Client: Which surface of the target does this antibody Fv cover? The target is a thioredoxin-like fold domain-containing protein from Emiliania huxleyi.

Target sequence: LDGVEVLGLYFSASWCAPCVETTPLLASAYASLRSRGKGLELLLVPQDRSEAAFDEYRGRMPWPSLTLGGQLPAALMGHYQVTSLPALVLLDKSGALI

Starting design: VH: EVKLEESGGGLVQPGGSMKLSCVASGFTHGIYLVNWVRQSPEKGLEWVAEILTIFNSDVTYYAESVKGRFTISSDKSKRSVYLQMNNLRAEDTGIYFCSLTLAYSPYWGQGTLVTVSS VL: QAVVTQESALTTSPGETVTLTCRSSTGAVTEDNLANWVQEKPDHLFTGLIGGTSTRNPGVPARFSGSLIGDKAALTITGAQTDDEAIYFCALLLGSDRVFGGGTKLTVL

Predicted structure:
């Protein structure tokens, strides 16, 4: 959290074909922004159905992930009204929606 | 198949303005990066401006030589990226290319010639 | 003023392996510099080959590969063909700027 100006919650899952197509695009964008010193961090909010699928999928990502299967991924889906995948929710330092 | 087409170039006097367009097709993704790059005999390839689109958000960057004079923008509904060039100078003369990057893979258009001359 | 330096010209023969390099005045080239390689043929026809140091564009022949060698980015053509005769540019992200090299004219005899 220290030095982070924008936090992106990336709602994604390996069973979601559009997500699988989006992930490398987002990885490239993330690399570009981070190399320029942008204070951006991303966090995977996983919707995978098994630990094996989740572990393989998150290995394709340069950003950290929430733990699979806890209450928090589902709570974040509801809180931010995410109804389809993939979704990217951007938050400022205060946690306010951008 | 990704395709890019630049347009809007031509002859303009110093101090004038011109708007270039880059129309992109062959992809449906909401995350992409577009660069304007110009080519001249004197300087070779020179980066001009970049717009990084992440869904509904854009981040822009400019070469120091064009800051304050050029503006990069997009119209996502038309899959178009624009370069508004103001207060043009002779050293802005060159062939202007748009380059689209999808997941590290850069694609290039055919270029449009801009000539700044009295 | 960061400068990106490439060999001005290289000559090879069909079937040979040739390596083009891309050096930064600011220090060693790393993955963070997101090296890109583009091929120019007459008349200003540009074809993207490699991005992100080593990611080959869809449709680009497997004989083209990108890597880091020592403190430089490199484009290796394994088994050069006469059709590979072209000018090759690299670009590096240095700070917030993209900086192009002067290009390498590759001749295949």

Consultant: It covers a mostly helical stretch from Glu21 to Arg36, along with nearby strand residues around Leu88. Antibody residues carry H: or L: for the heavy or light chain, target residues have no prefix, and numbering is sequential along each chain instead of following an antibody scheme. Every structure and outcome here is computed, and none has been confirmed by experiment.

Client: What happens in the first trial, H:Tyr104→Phe + L:Asp32→Glu?

Consultant: H:Tyr104, in CDR-H3, rests against Ser28 and Ala31 and has a backbone hydrogen bond to Ser28. L:Asp32, in CDR-L1, has one to Ser35. The variant is a better predicted binder and becomes the incumbent, the design on which further changes are made. Both bonds persist, and the phenylalanine also reaches Ala27. A ring without its hydroxyl may suit these small nonpolar side chains, though either change could be responsible.

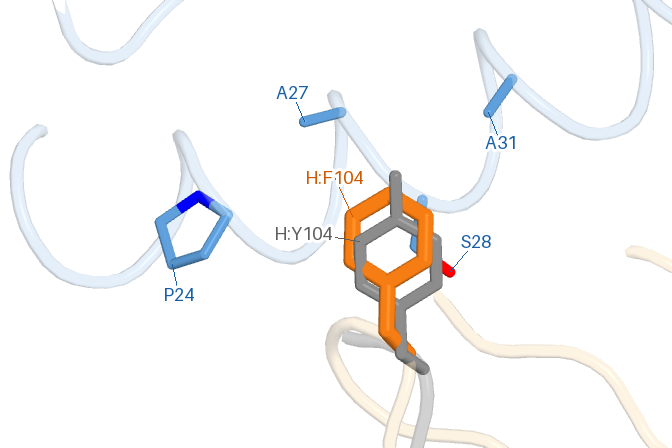
H:Tyr104→Phe beside Pro24, Ala27, Ser28 and Ala31, with the old side chain gray, the new one orange and target residues blue. Dashes in these pictures mark polar contacts in a single prediction; the text counts only contacts that most of the models share.

Client: How about H:Leu52→Gln + L:Arg98→Ser?

Consultant: H:Leu52, in CDR-H2, touches Ala29 and Leu33, while L:Arg98, in CDR-L3, sits near the similarly charged Arg36. Predicted binding is about the same, so the incumbent stays. The glutamine keeps Leu33 and hydrogen-bonds to Ser32, H:Leu33 takes up the contact with Ala29, and the serine has no lasting contact. Polar gains may balance lost nonpolar packing.

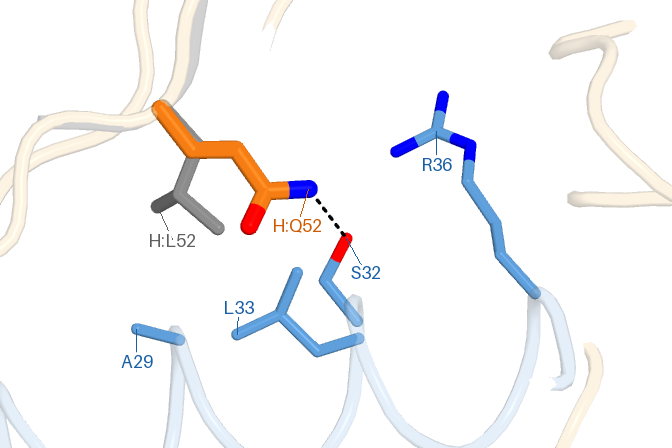
H:Leu52→Gln with the target's Ala29, Ser32, Leu33 and Arg36.

Client: And L:Arg98→Ile on its own?

Consultant: This again removes the positive charge beside Arg36. The result is a far poorer predicted binder. The isoleucine only grazes Arg36, and the heavy chain's contacts shift: new ones form with Pro18, Leu25 and Ala29, but H:Ile31 loses Leu25 and Leu26, and H:Ile54 loses Ala29. Removing a like charge is evidently not enough, and a branched hydrophobic residue may unsettle this polar corner.

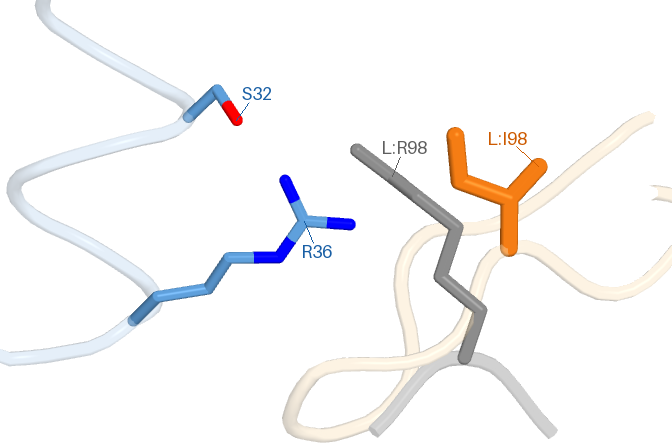
L:Arg98→Ile near the target's Ser32 and Arg36.

Client: What does L:Ser96→Tyr + L:Arg98→Leu do?

Consultant: Both CDR-L3 residues are close to Arg36, and L:Ser96 lies against it with a backbone hydrogen bond. This is a much poorer predicted binder than the incumbent. The antibody cannot be placed reliably, so there are no new contacts to interpret. Crowding by tyrosine or another hydrophobic residue at L:98 could be to blame.

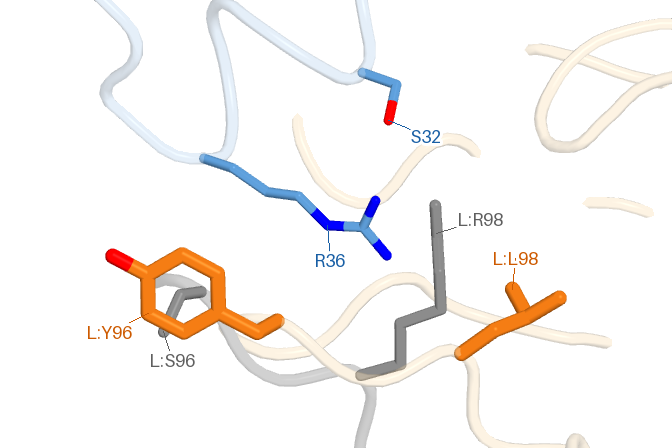
L:Ser96→Tyr + L:Arg98→Leu with the target's Ser32 and Arg36.

Client: How does H:Ala103→Tyr fare?

Consultant: The alanine, in CDR-H3, nestles against Pro24 and Leu25. With tyrosine, the design is a far poorer predicted binder. Its position on the target is uncertain, but plausibly a space that holds a methyl group cannot take an aromatic ring.

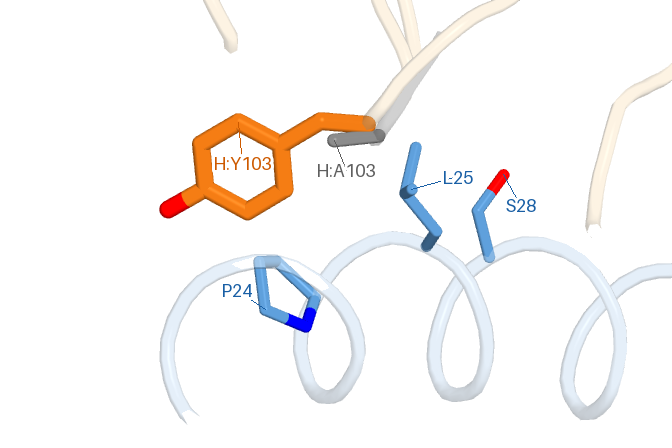
H:Ala103→Tyr with the target's Pro24, Leu25 and Ser28.

Client: What about L:Gly95→Gln?

Consultant: This CDR-L3 glycine only brushes Ser35 and Arg36. The variant is a comparable predicted binder, and the change is not kept. Glutamine touches the same pair just as lightly, suggesting that its side chain finds little to engage.

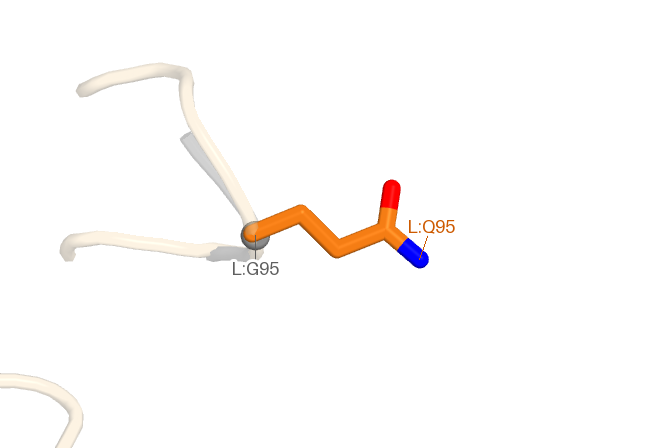
L:Gly95→Gln, with no target residue near enough to be drawn.

Client: What comes of H:His29→Ala + H:Gly30→Asp?

Consultant: In CDR-H1, the histidine leans on Leu25 and the glycine has no consistent contact. The pair makes neither a better nor a poorer predicted binder, so the incumbent stands. Alanine only skims Leu25 and aspartate finds no steady partner, which suggests that the histidine ring contributes little.

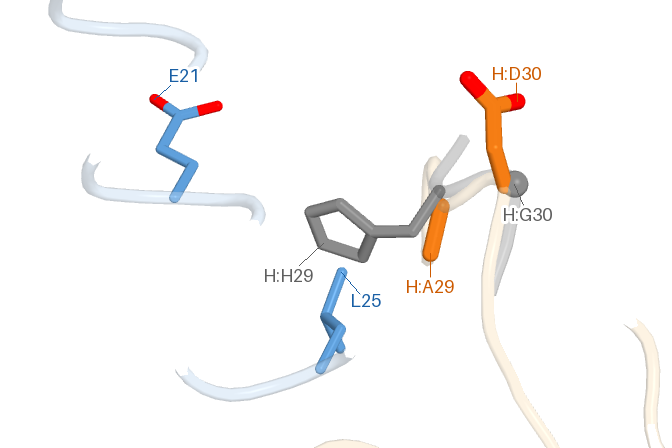
H:His29→Ala + H:Gly30→Asp near the target's Glu21 and Leu25.

Client: And the trial with H:Ala103→Gly?

Consultant: This takes away the methyl group that meets Pro24 and Leu25. Predicted binding is essentially unchanged, and alanine stays. Glycine gains a backbone hydrogen bond to Ser28, while H:Phe104 loses its own, along with its Ala27 contact, and H:Leu102 leaves Leu25. A more flexible loop may settle differently at little net cost.

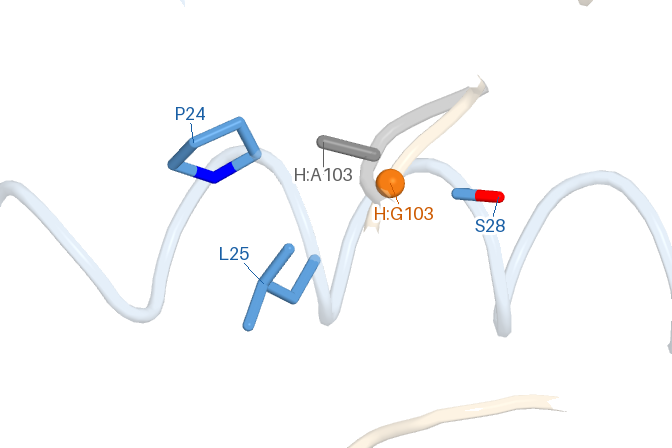
H:Ala103→Gly beside the target's Pro24, Leu25 and Ser28.

Client: What is the effect of H:Ile31→Trp + L:Glu32→Asn?

Consultant: H:Ile31, in CDR-H1, sits against Leu25 and Leu26, and L:Glu32 has the backbone bond to Ser35. Together the changes give a far poorer predicted binder. Asparagine preserves that bond, while tryptophan keeps Leu26 but trades Leu25 for Leu88. H:Phe55 gains Leu90, and H:Phe104 loses its bond to Ser28. The large ring may shift the heavy chain on the helix, although the light-chain change could contribute.

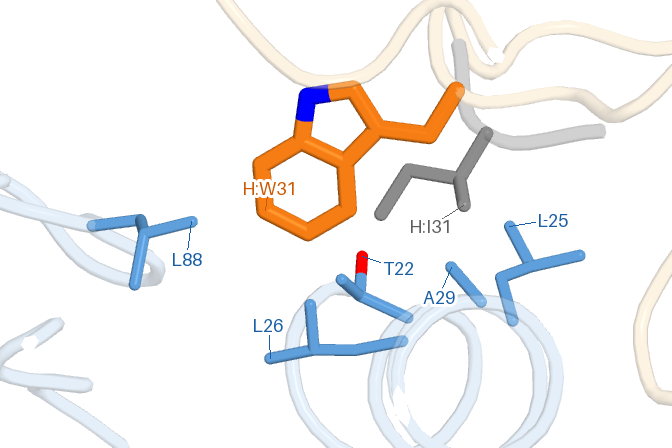
H:Ile31→Trp among the target's Thr22, Leu25, Leu26, Ala29 and Leu88.

Client: How about H:Ile31→Ser + L:Gly95→Thr?

Consultant: The isoleucine covers those two leucines, and the glycine lies at the fringe of Ser35 and Arg36. This design is a much poorer predicted binder. Serine scarcely reaches the leucines and threonine remains peripheral, while H:Phe55 picks up Thr22, Leu26 and Ala87. Lost hydrophobic packing at H:31 is the likelier cause, since L:95 tolerates glutamine, but threonine is not tested alone.

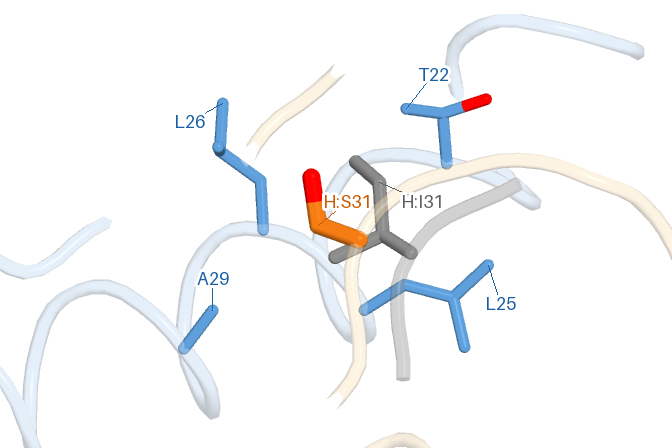
H:Ile31→Ser with the target's Thr22, Leu25, Leu26 and Ala29.

Client: What happens with H:Ala103→Leu?

Consultant: Here a longer nonpolar side chain replaces the methyl against Pro24 and Leu25. It makes a far poorer predicted binder, with no dependable placement on the target. Taken with tyrosine and glycine, this points to a size limit.

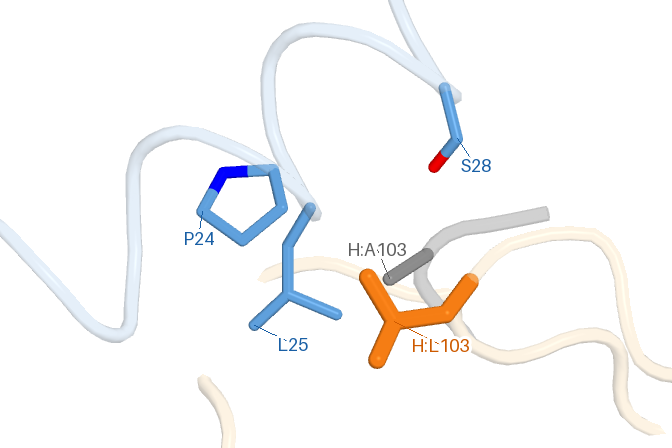
H:Ala103→Leu near the target's Pro24, Leu25 and Ser28.

Client: And H:Phe104→Leu + L:Gly95→Arg?

Consultant: The phenylalanine spans Ala27, Ser28 and Ala31, whereas the glycine hardly meets Ser35 and Arg36. The variant is a much poorer predicted binder. Leucine retains only Ser28, including the backbone bond, and arginine stays marginal. H:Ala103 also loses Leu25, and L:Ser96 no longer presses against Arg36. Losing the broad ring may matter, as may adding positive charge near Arg36; this trial cannot separate them.

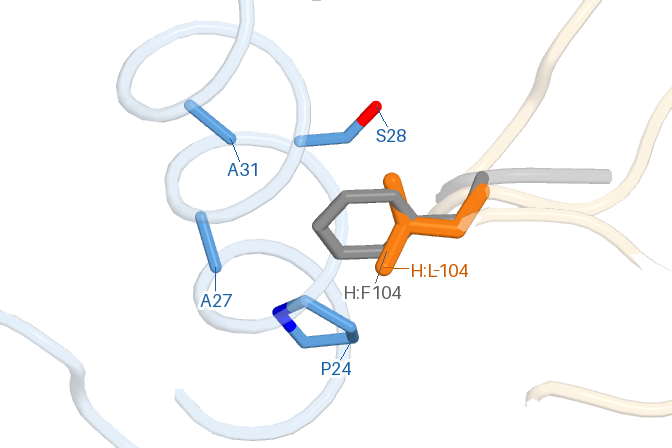
H:Phe104→Leu beside the target's Pro24, Ala27, Ser28 and Ala31.

Client: What does H:His29→Ala do by itself?

Consultant: It removes the ring lying on Leu25. The design is about as good a predicted binder as the incumbent, which is retained. Alanine still contacts Leu25 here, so a small side chain appears sufficient.

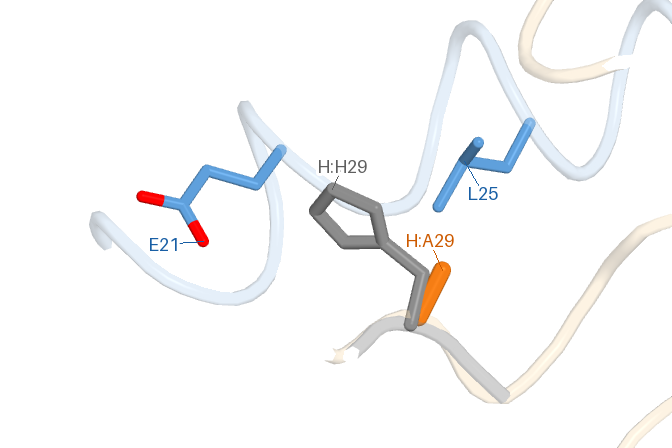
H:His29→Ala with the target's Glu21 and Leu25.

Client: How does H:Ala103→Thr compare?

Consultant: The alanine touches both Pro24 and Leu25. Threonine gives a poorer predicted binder, though the drop is smaller than with leucine or tyrosine. It keeps only Pro24, and L:Ser96 loses its packing against Arg36. Even a modest branch, here bearing a hydroxyl, seems awkward in this tight nonpolar spot.

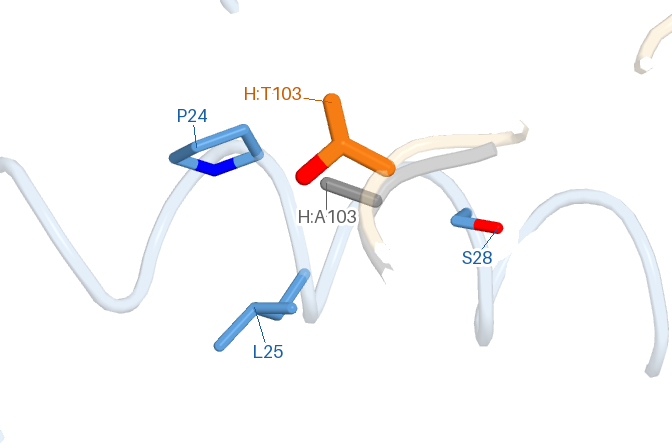
H:Ala103→Thr next to the target's Pro24, Leu25 and Ser28.

Client: What about H:Leu33→Ile?

Consultant: This CDR-H1 leucine makes only glancing contact with Ser32. The variant is a better predicted binder and becomes the incumbent. Isoleucine lightly touches Ser28, Ala29 and Ser32, and H:Ile54 gains Leu26. Branching closer to the backbone may help the neighboring loop settle on the helix, though such faint contacts do not fully explain the gain.

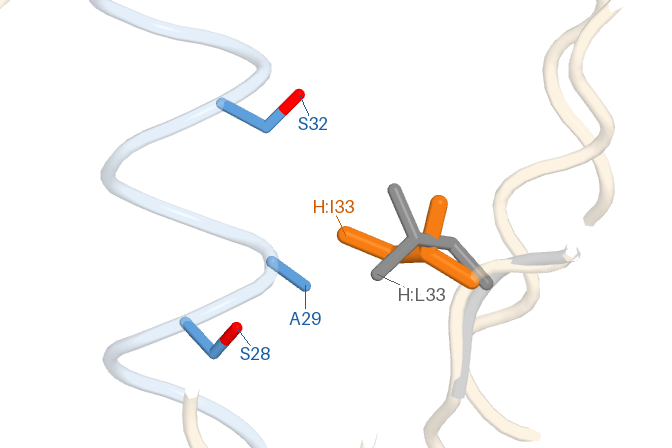
H:Leu33→Ile with the target's Ser28, Ala29 and Ser32.

Client: What comes of H:Leu52→Phe + H:Ser57→Leu?

Consultant: In CDR-H2, the leucine lies against the target's Ala29 and Leu33, and the serine just reaches Leu90. This is a far poorer predicted binder than the new incumbent. Phenylalanine keeps both contacts and adds Ser32 and Arg36, the new leucine meets Leu90, and H:Tyr61 gains Leu33, but H:Ile54 loses Leu26. More contacts need not mean a better fit: the extra bulk of either residue may pry the loop from Leu26.

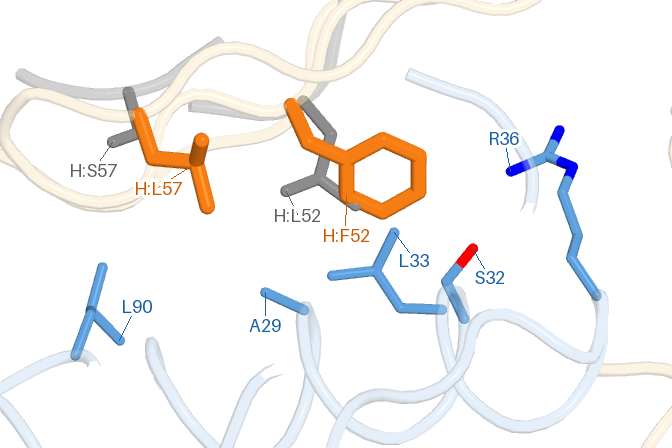
H:Leu52→Phe + H:Ser57→Leu among the target's Ala29, Ser32, Leu33, Arg36 and Leu90.

Client: Which design is best overall?

Consultant: The one carrying H:Leu33→Ile + H:Tyr104→Phe + L:Asp32→Glu. It is a far better predicted binder than the starting design, and its interface is modelled with confidence.

Final design: VH: EVKLEESGGGLVQPGGSMKLSCVASGFTHGIYIVNWVRQSPEKGLEWVAEILTIFNSDVTYYAESVKGRFTISSDKSKRSVYLQMNNLRAEDTGIYFCSLTLAFSPYWGQGTLVTVSS VL: QAVVTQESALTTSPGETVTLTCRSSTGAVTEENLANWVQEKPDHLFTGLIGGTSTRNPGVPARFSGSLIGDKAALTITGAQTDDEAIYFCALLLGSDRVFGGGTKLTVL

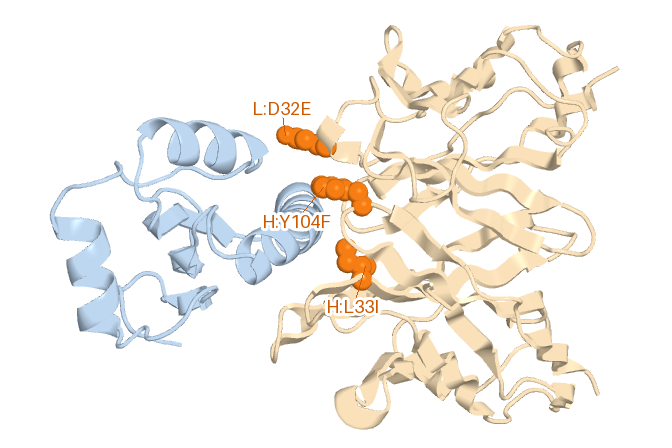
The whole final complex, with the target pale blue, the binder pale orange and the side chains that differ from the start as orange spheres.

Client: So what does this target want from a binder?

Consultant: The predictions favor closely fitted nonpolar side chains along the helix. That means medium-sized aliphatic residues at H:31 over Leu25 and Leu26, isoleucine at H:33, and something as small as alanine or glycine at H:103. They also favor phenylalanine at H:104 across Ala27, Ser28 and Ala31, though the evidence for H:31 and H:104 comes from paired changes. H:Leu52, H:Ile54, H:Phe55, H:Val59 and H:Leu102 complete the modelled hydrophobic cover, but only the first is varied.

At the polar end, the modelled interface has a salt bridge from H:Glu50 to Arg36, with H:Tyr61 and L:Leu93 alongside, all untested by changes. Backbone hydrogen bonds link L:Glu32 to Ser35 and L:Ser96 to Arg36. There is some freedom at the edges, where H:29 accepts alanine and L:95 glutamine.

The predictions argue against anything larger than alanine at H:103 and against hydrophobic replacements for L:Arg98. With less certainty about the individual causes, they also disfavor a much larger or smaller residue at H:31, losing the ring at H:104, and added bulk at H:52 and H:57 together.